# Tuning an antibody against a PadR family regulator

How does an antibody grip a surface where acidic side chains, exposed backbone and nonpolar rings lie side by side? That is the problem posed by this site on a PadR family transcriptional regulator from Deinococcus. Polar groups need partners to replace the water they lose, while nonpolar ones need a matching shape.

Target sequence: MNPLKSGTLDLALLAALQDQPRYGLDILRHVNERSGGLFDLREGSLYPALHRLVKAGWIESDWQPSDRGGAPRKVYQLTDDGREALHAKRQEWQTLRGALDALLIRALLRRTPTRRSA

Starting antibody Fv: VH: EVQLVQSGAEVKKPGSSVKVSCKASGGTFSDYSISWVRQAPGQGLEWMGAIDIIYGTTNYAQKFQGRVTITADESTSTAYMELSSLRSEDTAVYYCARGGRFGLSLRYWGQGTLVTVSS VL: NFMLTQPHSVSESPGKTVTISCTRSSGNIGNANVQWYQQRPGSAPTTVIYEDVFRFSGVPDRFSGSIDSSSNSASLTISGLKTEDEADYYCQSADVFLLQIVFGGGTKLTVL

Backbone model:
């Protein structure tokens, strides 16, 4: 996984859980779909990251019966600490994005003069 | 930080009922459950039942089915446990404990409420 | 439901290591998470280990949890034993189909 994706993976996983609990594979599917495939998250990187977030106390898991009567599956959700971590990471991201936009968007606006007026 | 504060100690007669409260404070976003766990003098921990504080779904231990009623007031973040038809063997410290939404683990514990059943 | 069996008591000297076992009577120990709680005399329980292996906030790293599938058991290990560790210790698991919490019988740890 490239450094930009690995540096934002925790934020993406916390964001995937902000509205509802999810099974691990549903988290994977949600992140990949919402990112347009950018993260290209696979089980081999998903579960170590989830384990790290459980260790931090930001998410918790519980076993739930399978709807098909198979083995129980883990459902993940944010803890109170995890919601605080998500809020802090989102604000940090917004600050970084704003700083980069100030550098990049100003340069972009200078490069795209009046070709098309609205 | 999450804190659980329980109502004060009670002395009850056999055949009566007791209702213990547990107010959760701190943490404002998570769905969670409140479990009730009792401990008779010199004995171990015994799970009685739980309630999902948001949806009101209850689950009781088989031993207490029919005698225990667990309720919640979402607006005050308070759970209640009522135990009826009290007997002397119900003398115990009653704890509430907060777990995640599914209620199969416990993270934060209340201070305990002593209920003494004597004639 | 299943039972969780713990030794009634264990004792060890300060500075040494103690291990408290928690054996599941039926079904696989790995089918649900295992928690460990500490209860000092006269106090409410506090959470030490959650989800088999993770220390709760503020718990010293000399406390560790583990799972042994071959013996169908969980263990709490306390290294560098201190007199303040003298307490009752309970393991806890769950029946995920019945949504029932199950406690072990408890272990009294004495630090000599």
């Amino acid at each position: 996984m490239n450094p930009l994706k690995s540096g934002t993976l925790d934020l993406a996983l916390l964001a995937a859980l902000q509205d509802q609990p999810r099974y691990g594979l549903d988290i994977l599917r949600h992140v990949n779909e919402r990112s347009g495939g950018l993260f290209d998250l696979r089980e081999g990187s998903l579960y170590p990251a989830l384990h790290r977030l459980v260790k931090a106390g930001w998410i918790e898991s519980d076993w739930q019966p399978s709807d098909r009567g198979g083995a129980p599956r883990k459902v993940y959700q944010l803890t109170d600490d995890g919601r605080e971590a998500l809020h802090a990471k989102r604000q940090e991201w917004q600050t970084l994005r704003g700083a980069l936009d100030a550098l990049l968007i100003r340069a972009l606006l200078r490069r795209t003069p009046t070709r098309r007026s609205a | 930080e999450v804190q659980l504060v329980q109502s004060g100690a009670e002395v009850k007669k056999p055949g009566s009922s007791v209702k213990v409260s547990c107010k959760a404070s701190g943490g404002t976003f998570s769905d969670y459950s409140i479990s009730w766990v009792r401990q008779a003098p010199g004995q171990g921990l015994e799970w009685m039942g739980a309630i999902d504080i948001i949806y009101g779904t209850t689950n009781y231990a088989q031993k207490f089915q029919g005698r225990v009623t667990i309720t919640a007031d979402e607006s005050t973040s308070t759970a209640y446990m009522e135990l009826s038809s009290l007997r002397s063997e119900d003398t115990a410290v009653y704890y509430c404990a907060r777990g995640g939404r599914f209620g199969l683990s416990l993270r934060y514990w209340g201070q305990g409420t002593l209920v003494t059943v004597s004639s | 439901n299943f039972m969780l069996t713990q030794p009634h008591s264990v004792s060890e000297s300060p500075g040494k290591t103690v291990t408290i076992s928690c054996t599941r009577s039926s079904g696989n120990i790995g089918n649900a998470n295992v928690q460990w709680y500490q209860q000092r005399p006269g106090s409410a329980p506090t959470t030490v280990i959650y989800e088999d292996v993770f220390r709760f906030s503020g718990v010293p790293d000399r406390f560790s949890g583990s799972i042994d599938s071959s013996s169908n058991s969980a263990s709490l290990t306390i290294s560098g034993l201190k007199t303040e560790d003298e307490a009752d210790y309970y393991c806890q698991s769950a029946d995920v189909f019945l949504l029932q919490i199950v406690f072990g019988g408890g272990t009294k740890l004495t630090v000599l």

Every structure and binding outcome here is computed, not measured. Antibody residues carry HC or LC for heavy or light chain, numbered sequentially along each, and unprefixed residues belong to the target. Each variant is made from, and compared with, the running best, initially the starting design.

## HC p.Arg107Thr and LC p.Asn31Glu

Together, HC p.Arg107Thr and LC p.Asn31Glu are expected to reduce affinity greatly. In the starting design, HC Arg107 in CDR-H3 forms a salt bridge with Glu60, while LC Asn31 in CDR-L1 only grazes Trp63. The variant cannot be placed reliably on the target. Losing the charge pair is a plausible cause, but either mutation could be responsible.

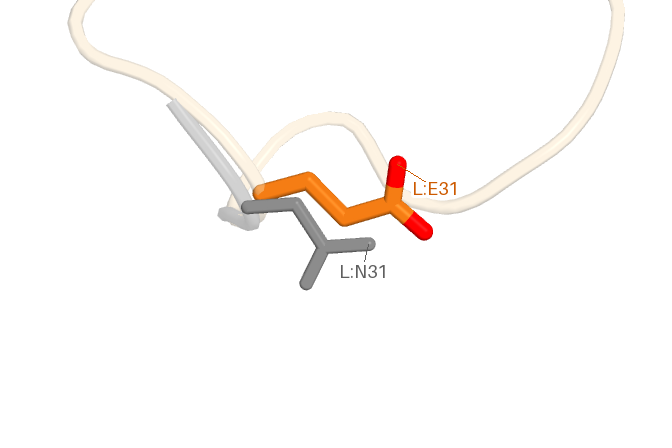
LC p.Asn31Glu is overlaid on the earlier pose, old side chain gray and new orange, with no target residue (blue in other close-ups) near enough to draw. In every panel, a dashed line is a polar contact in that particular model; some don't hold up in repeat predictions, and the text doesn't count them.

## LC p.Glu51Arg

Predicted affinity decreases sharply with LC p.Glu51Arg. The original CDR-L2 glutamate rests against Ser61, on a target strand, and hydrogen-bonds to its backbone and side chain. Arginine yields no dependable binding geometry, probably because a long, positive hydrogen-bond donor cannot replace an acceptor.

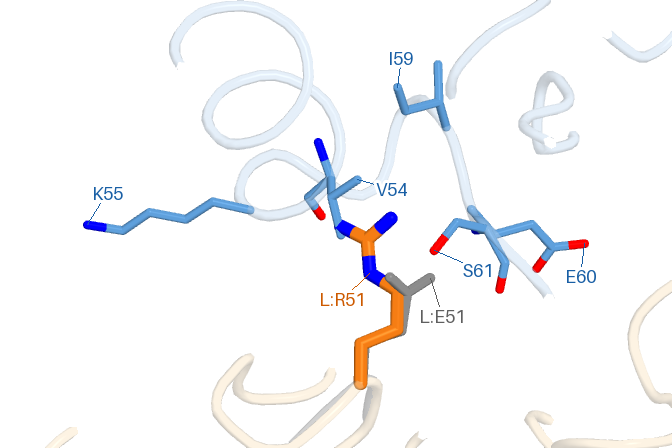
LC p.Glu51Arg is superimposed on the earlier pose beside Val54, Lys55, Ile59, Glu60 and Ser61.

## LC p.Glu51Thr

LC p.Glu51Thr is far inferior by the score, and the modelled complex is again uncertain. Threonine can form hydrogen bonds, but may be too short to reach Ser61. Taken with the arginine result, this suggests that glutamate's particular combination of length and acceptor chemistry matters.

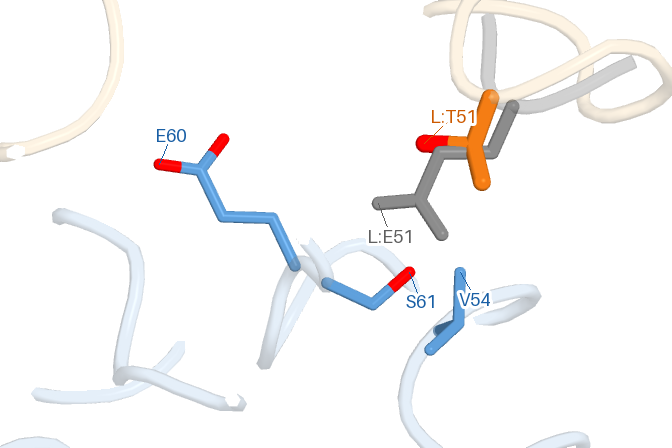
LC p.Glu51Thr appears with Val54, Glu60 and Ser61.

## LC p.Asn33Asp

LC p.Asn33Asp is expected to hurt badly. In CDR-L1, the asparagine hydrogen-bonds to Trp63 and the backbone of Ser61, whereas the variant has no trustworthy placement. Aspartate keeps the shape but trades the amide donor for a negative charge, which likely suits this acidic strand poorly.

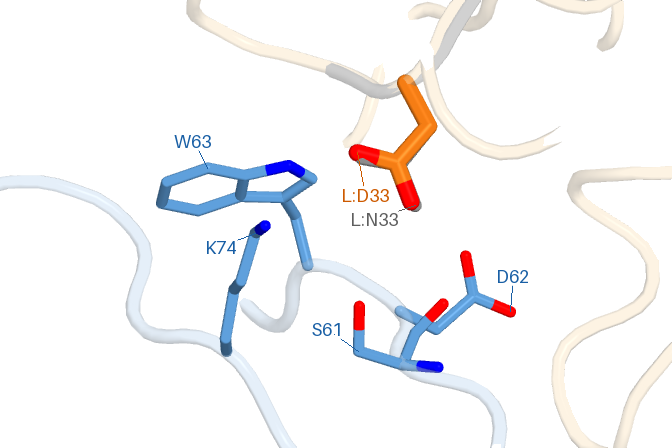
LC p.Asn33Asp is overlaid on the earlier pose near Ser61, Asp62, Trp63 and Lys74.

## HC p.Arg107Ile and LC p.Phe54Ser

With HC p.Arg107Ile and LC p.Phe54Ser, predicted affinity decreases steeply. The pair removes both the charge that meets Glu60 and the CDR-L2 ring that lies against His51, Val54 and Lys55 on a target helix. No convincing complex emerges, and the two losses cannot be weighed separately.

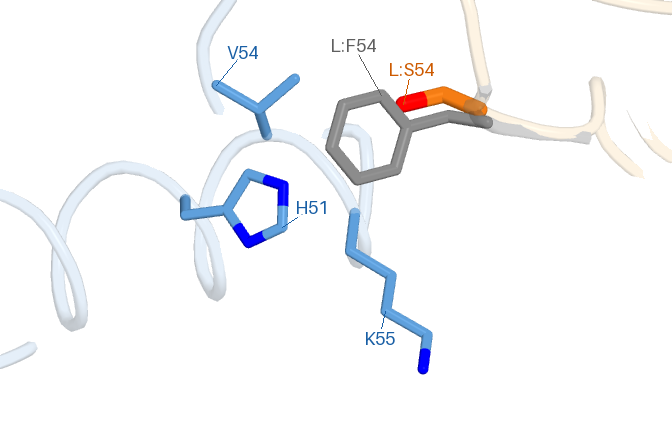
LC p.Phe54Ser is set onto the earlier pose beside His51, Val54 and Lys55.

## HC p.Arg107Phe and LC p.Asn33Tyr

Combining HC p.Arg107Phe with LC p.Asn33Tyr is expected to reduce affinity severely. Phenylalanine cannot keep the Glu60 salt bridge, and tyrosine may be too bulky where asparagine bonds to Ser61 and Trp63. The binding mode is unresolved, so both explanations are inferences.

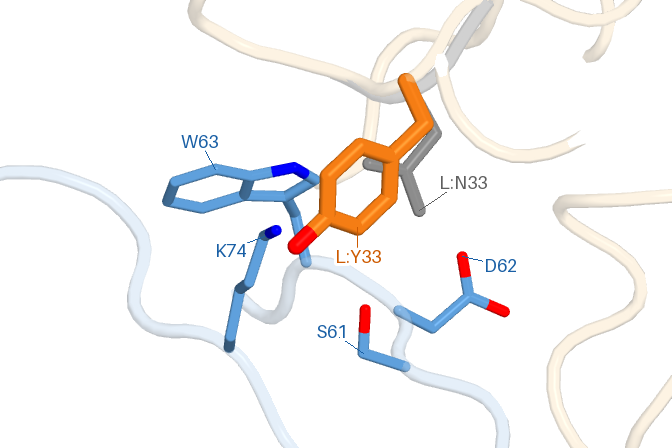
LC p.Asn33Tyr is superimposed on the earlier pose with Ser61, Asp62, Trp63 and Lys74.

## HC p.Phe29Trp

HC p.Phe29Trp is much inferior by the score, leaving the starting design as the running best. The CDR-H1 phenylalanine leans on Arg83, and with tryptophan the antibody finds no reliable position. Both side chains are aromatic, but the larger ring may crowd the contact or distort its own loop.

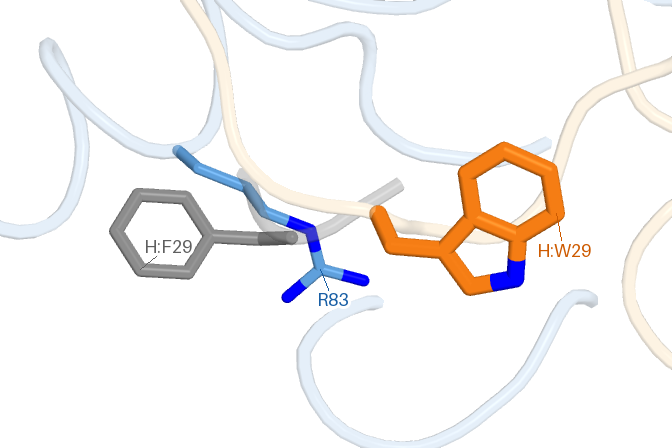
HC p.Phe29Trp is overlaid on the earlier pose next to Arg83.

## HC p.Gly100Thr and LC p.Phe97Met

Predicted affinity increases with HC p.Gly100Thr and LC p.Phe97Met, and both enter the running best. HC Gly100 in CDR-H3 hardly reaches Glu60 and Gln77, whereas threonine sits against Glu60 and Asp62 and hydrogen-bonds to the latter. A small hydroxyl side chain is a natural partner for a carboxylate.

In CDR-L3, LC Met97 covers Pro65 and Pro72 as phenylalanine does. Elsewhere, the HC Asp31 backbone gains a hydrogen bond to Gln77, and LC Leu99 meets Pro65. This variant alone cannot divide the credit.

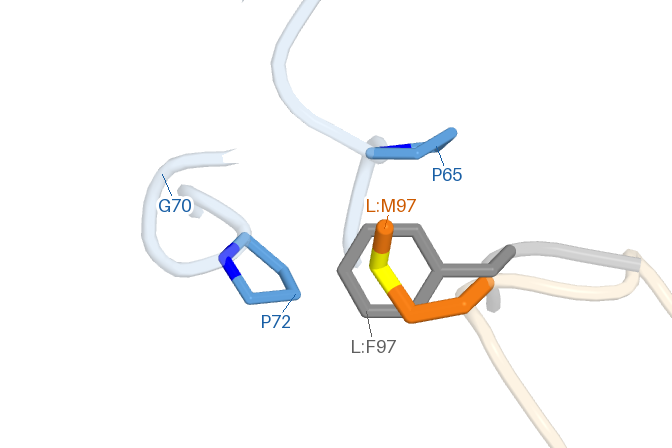
LC p.Phe97Met is shown with Pro65, Gly70 and Pro72.

## HC p.Thr28Ser and HC p.Arg101Tyr

HC p.Thr28Ser with HC p.Arg101Tyr is expected to hurt greatly. HC Ser28 makes a backbone hydrogen bond to Asp80, which threonine only skims. HC Tyr101 contacts Pro21 and Gln77 but lacks the arginine's backbone hydrogen bond to Gln77. The antibody also shifts, breaking the salt bridge between HC Arg107 and Glu60. That disruption probably outweighs the new local contacts.

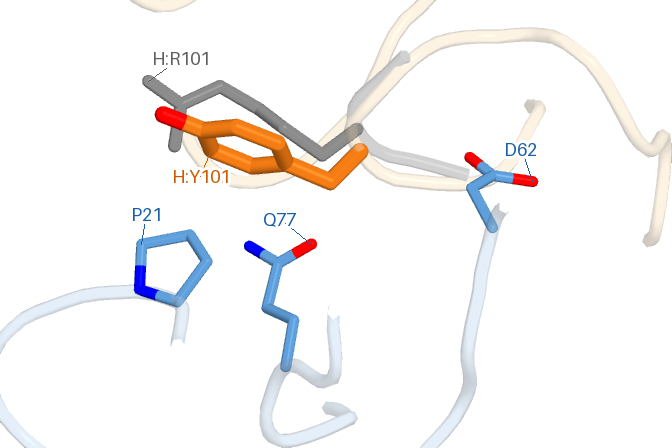
HC p.Arg101Tyr appears beside Pro21, Asp62 and Gln77.

## LC p.Met97Phe

LC p.Met97Phe leaves predicted affinity about the same, so methionine stays. The restored phenylalanine contacts Pro72, where methionine also reaches Pro65. Because this variant differs from the start only by HC Thr100, it points to that threonine as the source of the earlier gain.

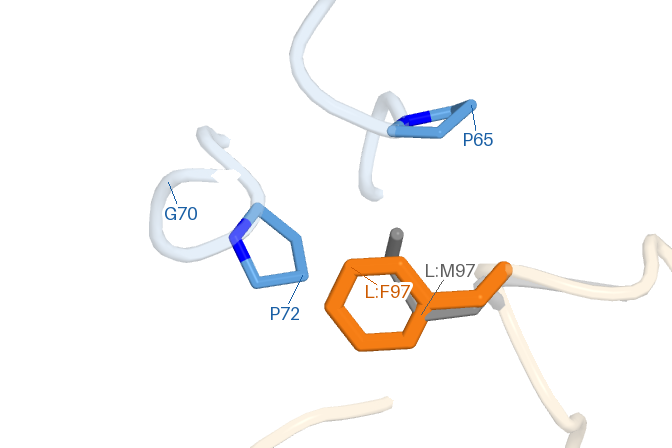
LC p.Met97Phe is drawn with Pro65, Gly70 and Pro72.

## LC p.Asn31Tyr and LC p.Leu99Lys

LC p.Asn31Tyr and LC p.Leu99Lys together are expected to enhance affinity, and both are carried forward. Where asparagine merely brushes Trp63, tyrosine spreads across Trp63, Ala71 and Pro72, a nonpolar patch suited to a flat ring. LC Lys99 gives up leucine's Pro65 contact and scarcely meets Gln64.

LC Asn33 now engages Ser61 and Trp63 more fully, and the HC Phe102 backbone bonds to Asp62. Other contacts lapse, including the HC Asp31 bond to Gln77. Tyrosine offers the more obvious explanation, though its effect is not isolated.

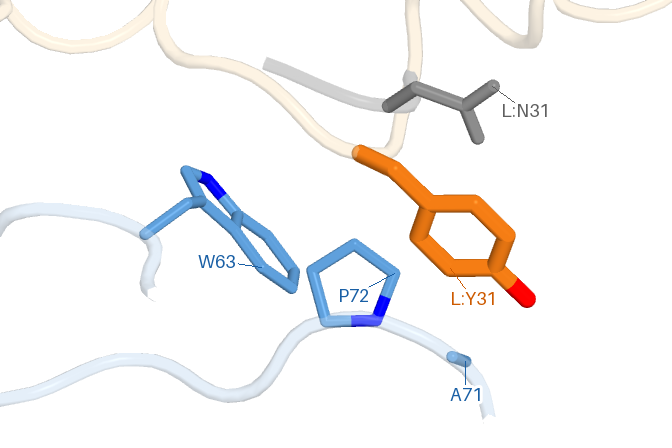
LC p.Asn31Tyr is shown with Trp63, Ala71 and Pro72.

## LC p.Met97Phe alongside LC Tyr31 and LC Lys99

In this background, LC p.Met97Phe is roughly level by the score and is not kept. Methionine now contacts only Pro65, and phenylalanine adds Pro72. LC Val96 also reaches Pro72 and LC Lys99 bonds to Gln64, while LC Asn33 loses a hydrogen bond to Ser61. Extra packing need not bring a net benefit.

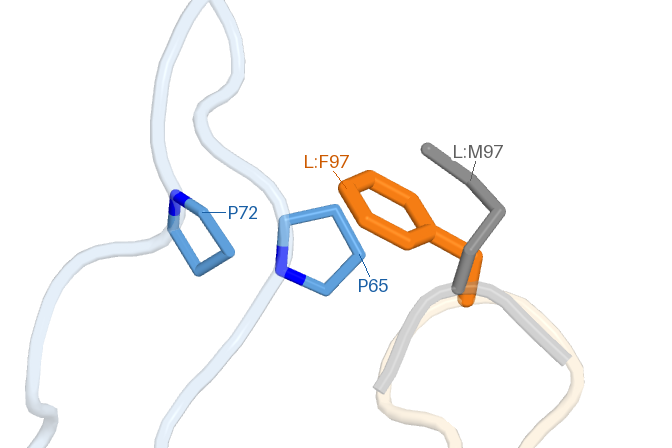
LC p.Met97Phe appears next to Pro65 and Pro72.

## LC p.Tyr50Glu

Predicted affinity decreases with LC p.Tyr50Glu. This framework tyrosine hydrogen-bonds to the backbone of Val54, whereas glutamate makes no lasting target contact, plausibly because it lacks the hydroxyl donor and the reach. LC Asn33 and LC Glu51 also lose contacts, which a new backbone bond from HC Arg101 to Glu60 apparently does not offset.

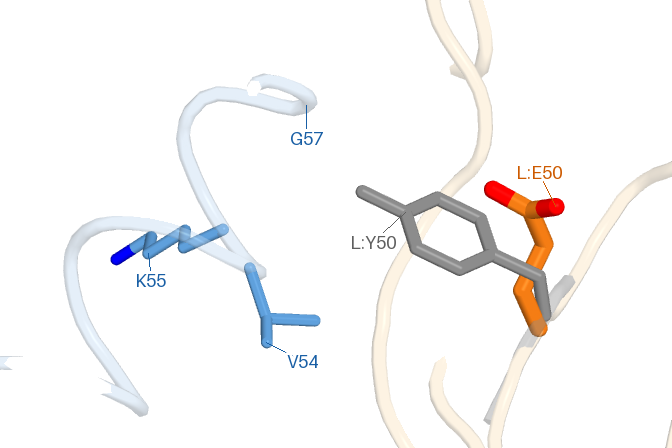
LC p.Tyr50Glu is drawn with Val54, Lys55 and Gly57.

## LC p.Met97Ile

LC p.Met97Ile is expected to make little difference, and the running best stands. Isoleucine retains only a glancing contact with Pro65, while LC Lys99 gains a hydrogen bond to Gln64. Methionine, phenylalanine and isoleucine fare alike, suggesting that this position tolerates varied hydrophobic shapes.

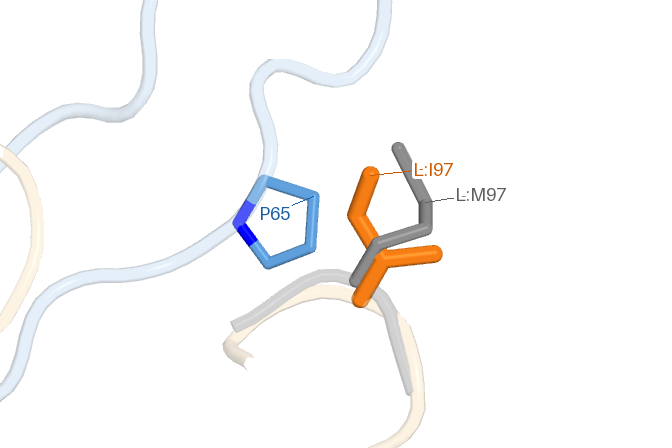
LC p.Met97Ile is shown beside Pro65.

## HC p.Leu104Phe and LC p.Tyr31Asn

The variant with HC p.Leu104Phe and LC p.Tyr31Asn is inferior by the score. HC Phe104 presses on Asp62 and Trp63, which leucine only skirts, and makes a backbone hydrogen bond to Asp62. However, HC Phe102 loses its own hold on Asp62, and LC Asn31 gives up the packing across Trp63, Ala71 and Pro72. The result fits a useful role for LC Tyr31, although the rearranged CDR-H3 could also be at fault.

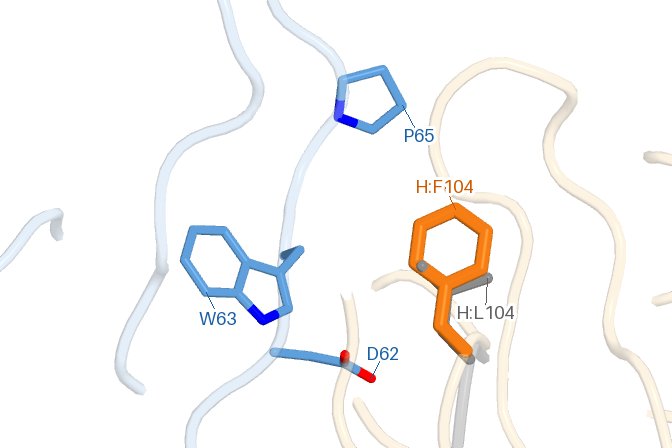
HC p.Leu104Phe appears with Asp62, Trp63 and Pro65.

## HC p.Asp52Gln

HC p.Asp52Gln is expected to help and joins the running best. Neither residue at this CDR-H2 position contacts the target consistently. Elsewhere, LC Lys99 bonds to Gln64, LC Glu51 stops resting on Glu60, and HC Arg101 settles against Pro21 while nearing the similarly charged Arg83. These mixed changes do not clearly explain the gain. Removing a negative charge may ease the approach to an acidic site.

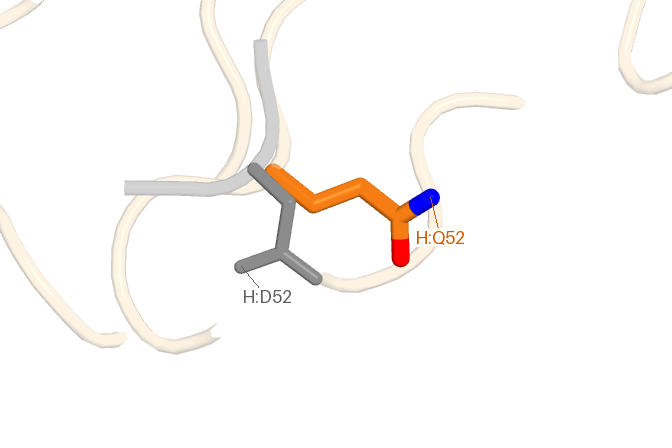
HC p.Asp52Gln is shown with no target residue near enough to draw.

## HC p.Gly27Asp and HC p.Phe102Tyr

Pairing HC p.Gly27Asp with HC p.Phe102Tyr is expected to reduce affinity, so neither is kept. HC Tyr102 preserves the contacts with Asp62, Gln64 and Val75 but loses Pro21. HC Asp27 loses glycine's faint contact with Asp80, though HC Thr28 now engages that residue. The added hydroxyl may fit poorly, or the new carboxylate may be repelled by Asp80.

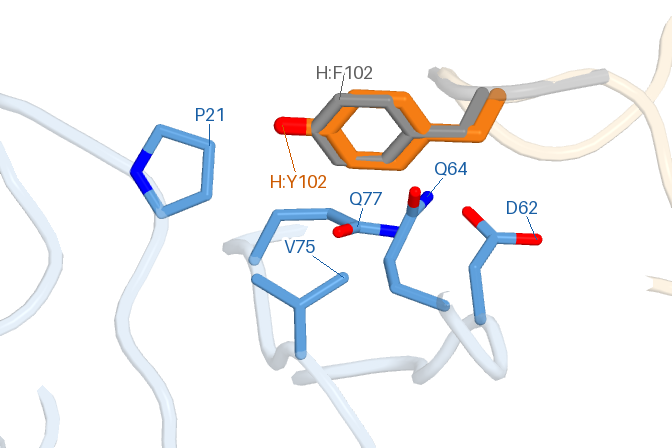
HC p.Phe102Tyr is drawn among Pro21, Asp62, Gln64, Val75 and Gln77.

## The overall best

The best design carries HC p.Asp52Gln, HC p.Gly100Thr, LC p.Asn31Tyr, LC p.Phe97Met and LC p.Leu99Lys. Its predicted affinity is far above that of the start, and its interface is modelled with confidence.

Its sequence: VH: EVQLVQSGAEVKKPGSSVKVSCKASGGTFSDYSISWVRQAPGQGLEWMGAIQIIYGTTNYAQKFQGRVTITADESTSTAYMELSSLRSEDTAVYYCARGTRFGLSLRYWGQGTLVTVSS VL: NFMLTQPHSVSESPGKTVTISCTRSSGNIGYANVQWYQQRPGSAPTTVIYEDVFRFSGVPDRFSGSIDSSSNSASLTISGLKTEDEADYYCQSADVMLKQIVFGGGTKLTVL

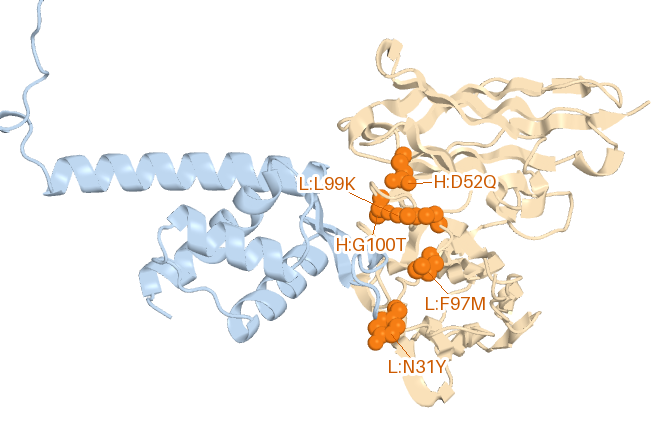
The whole complex shows the target in pale blue and the antibody in pale orange, with side chains that differ from the start as orange spheres.

## What this target wants from a binder

The predictions favor closely matched polar partners along the strand from Glu60 to Trp63. LC Glu51 and LC Asn33 supply a carboxylate and an amide to Ser61, and HC Thr100 offers a small hydroxyl side chain to Asp62. Salt bridges join HC Arg107 to Glu60, HC Arg98 to Asp80 and HC Asp31 to Arg83, although none is tested alone.

Around this polar core, the favored design uses aromatic rings: LC Tyr31 over Trp63 and Pro72, LC Tyr50 and LC Phe54 at the Val54 helix, and HC Phe102 against Pro21 and Val75. LC position 97 accepts each hydrophobic residue tried, and HC position 52 does better with neutral glutamine than with aspartate.

The predictions argue against replacing LC Glu51, putting acids at LC positions 33 or 50, or enlarging HC Phe29 to tryptophan. Every variant that loses the Glu60 salt bridge also fares much worse, though always amid other changes. Overall, they favor filling out lightly contacted patches while preserving the polar pairings already in place.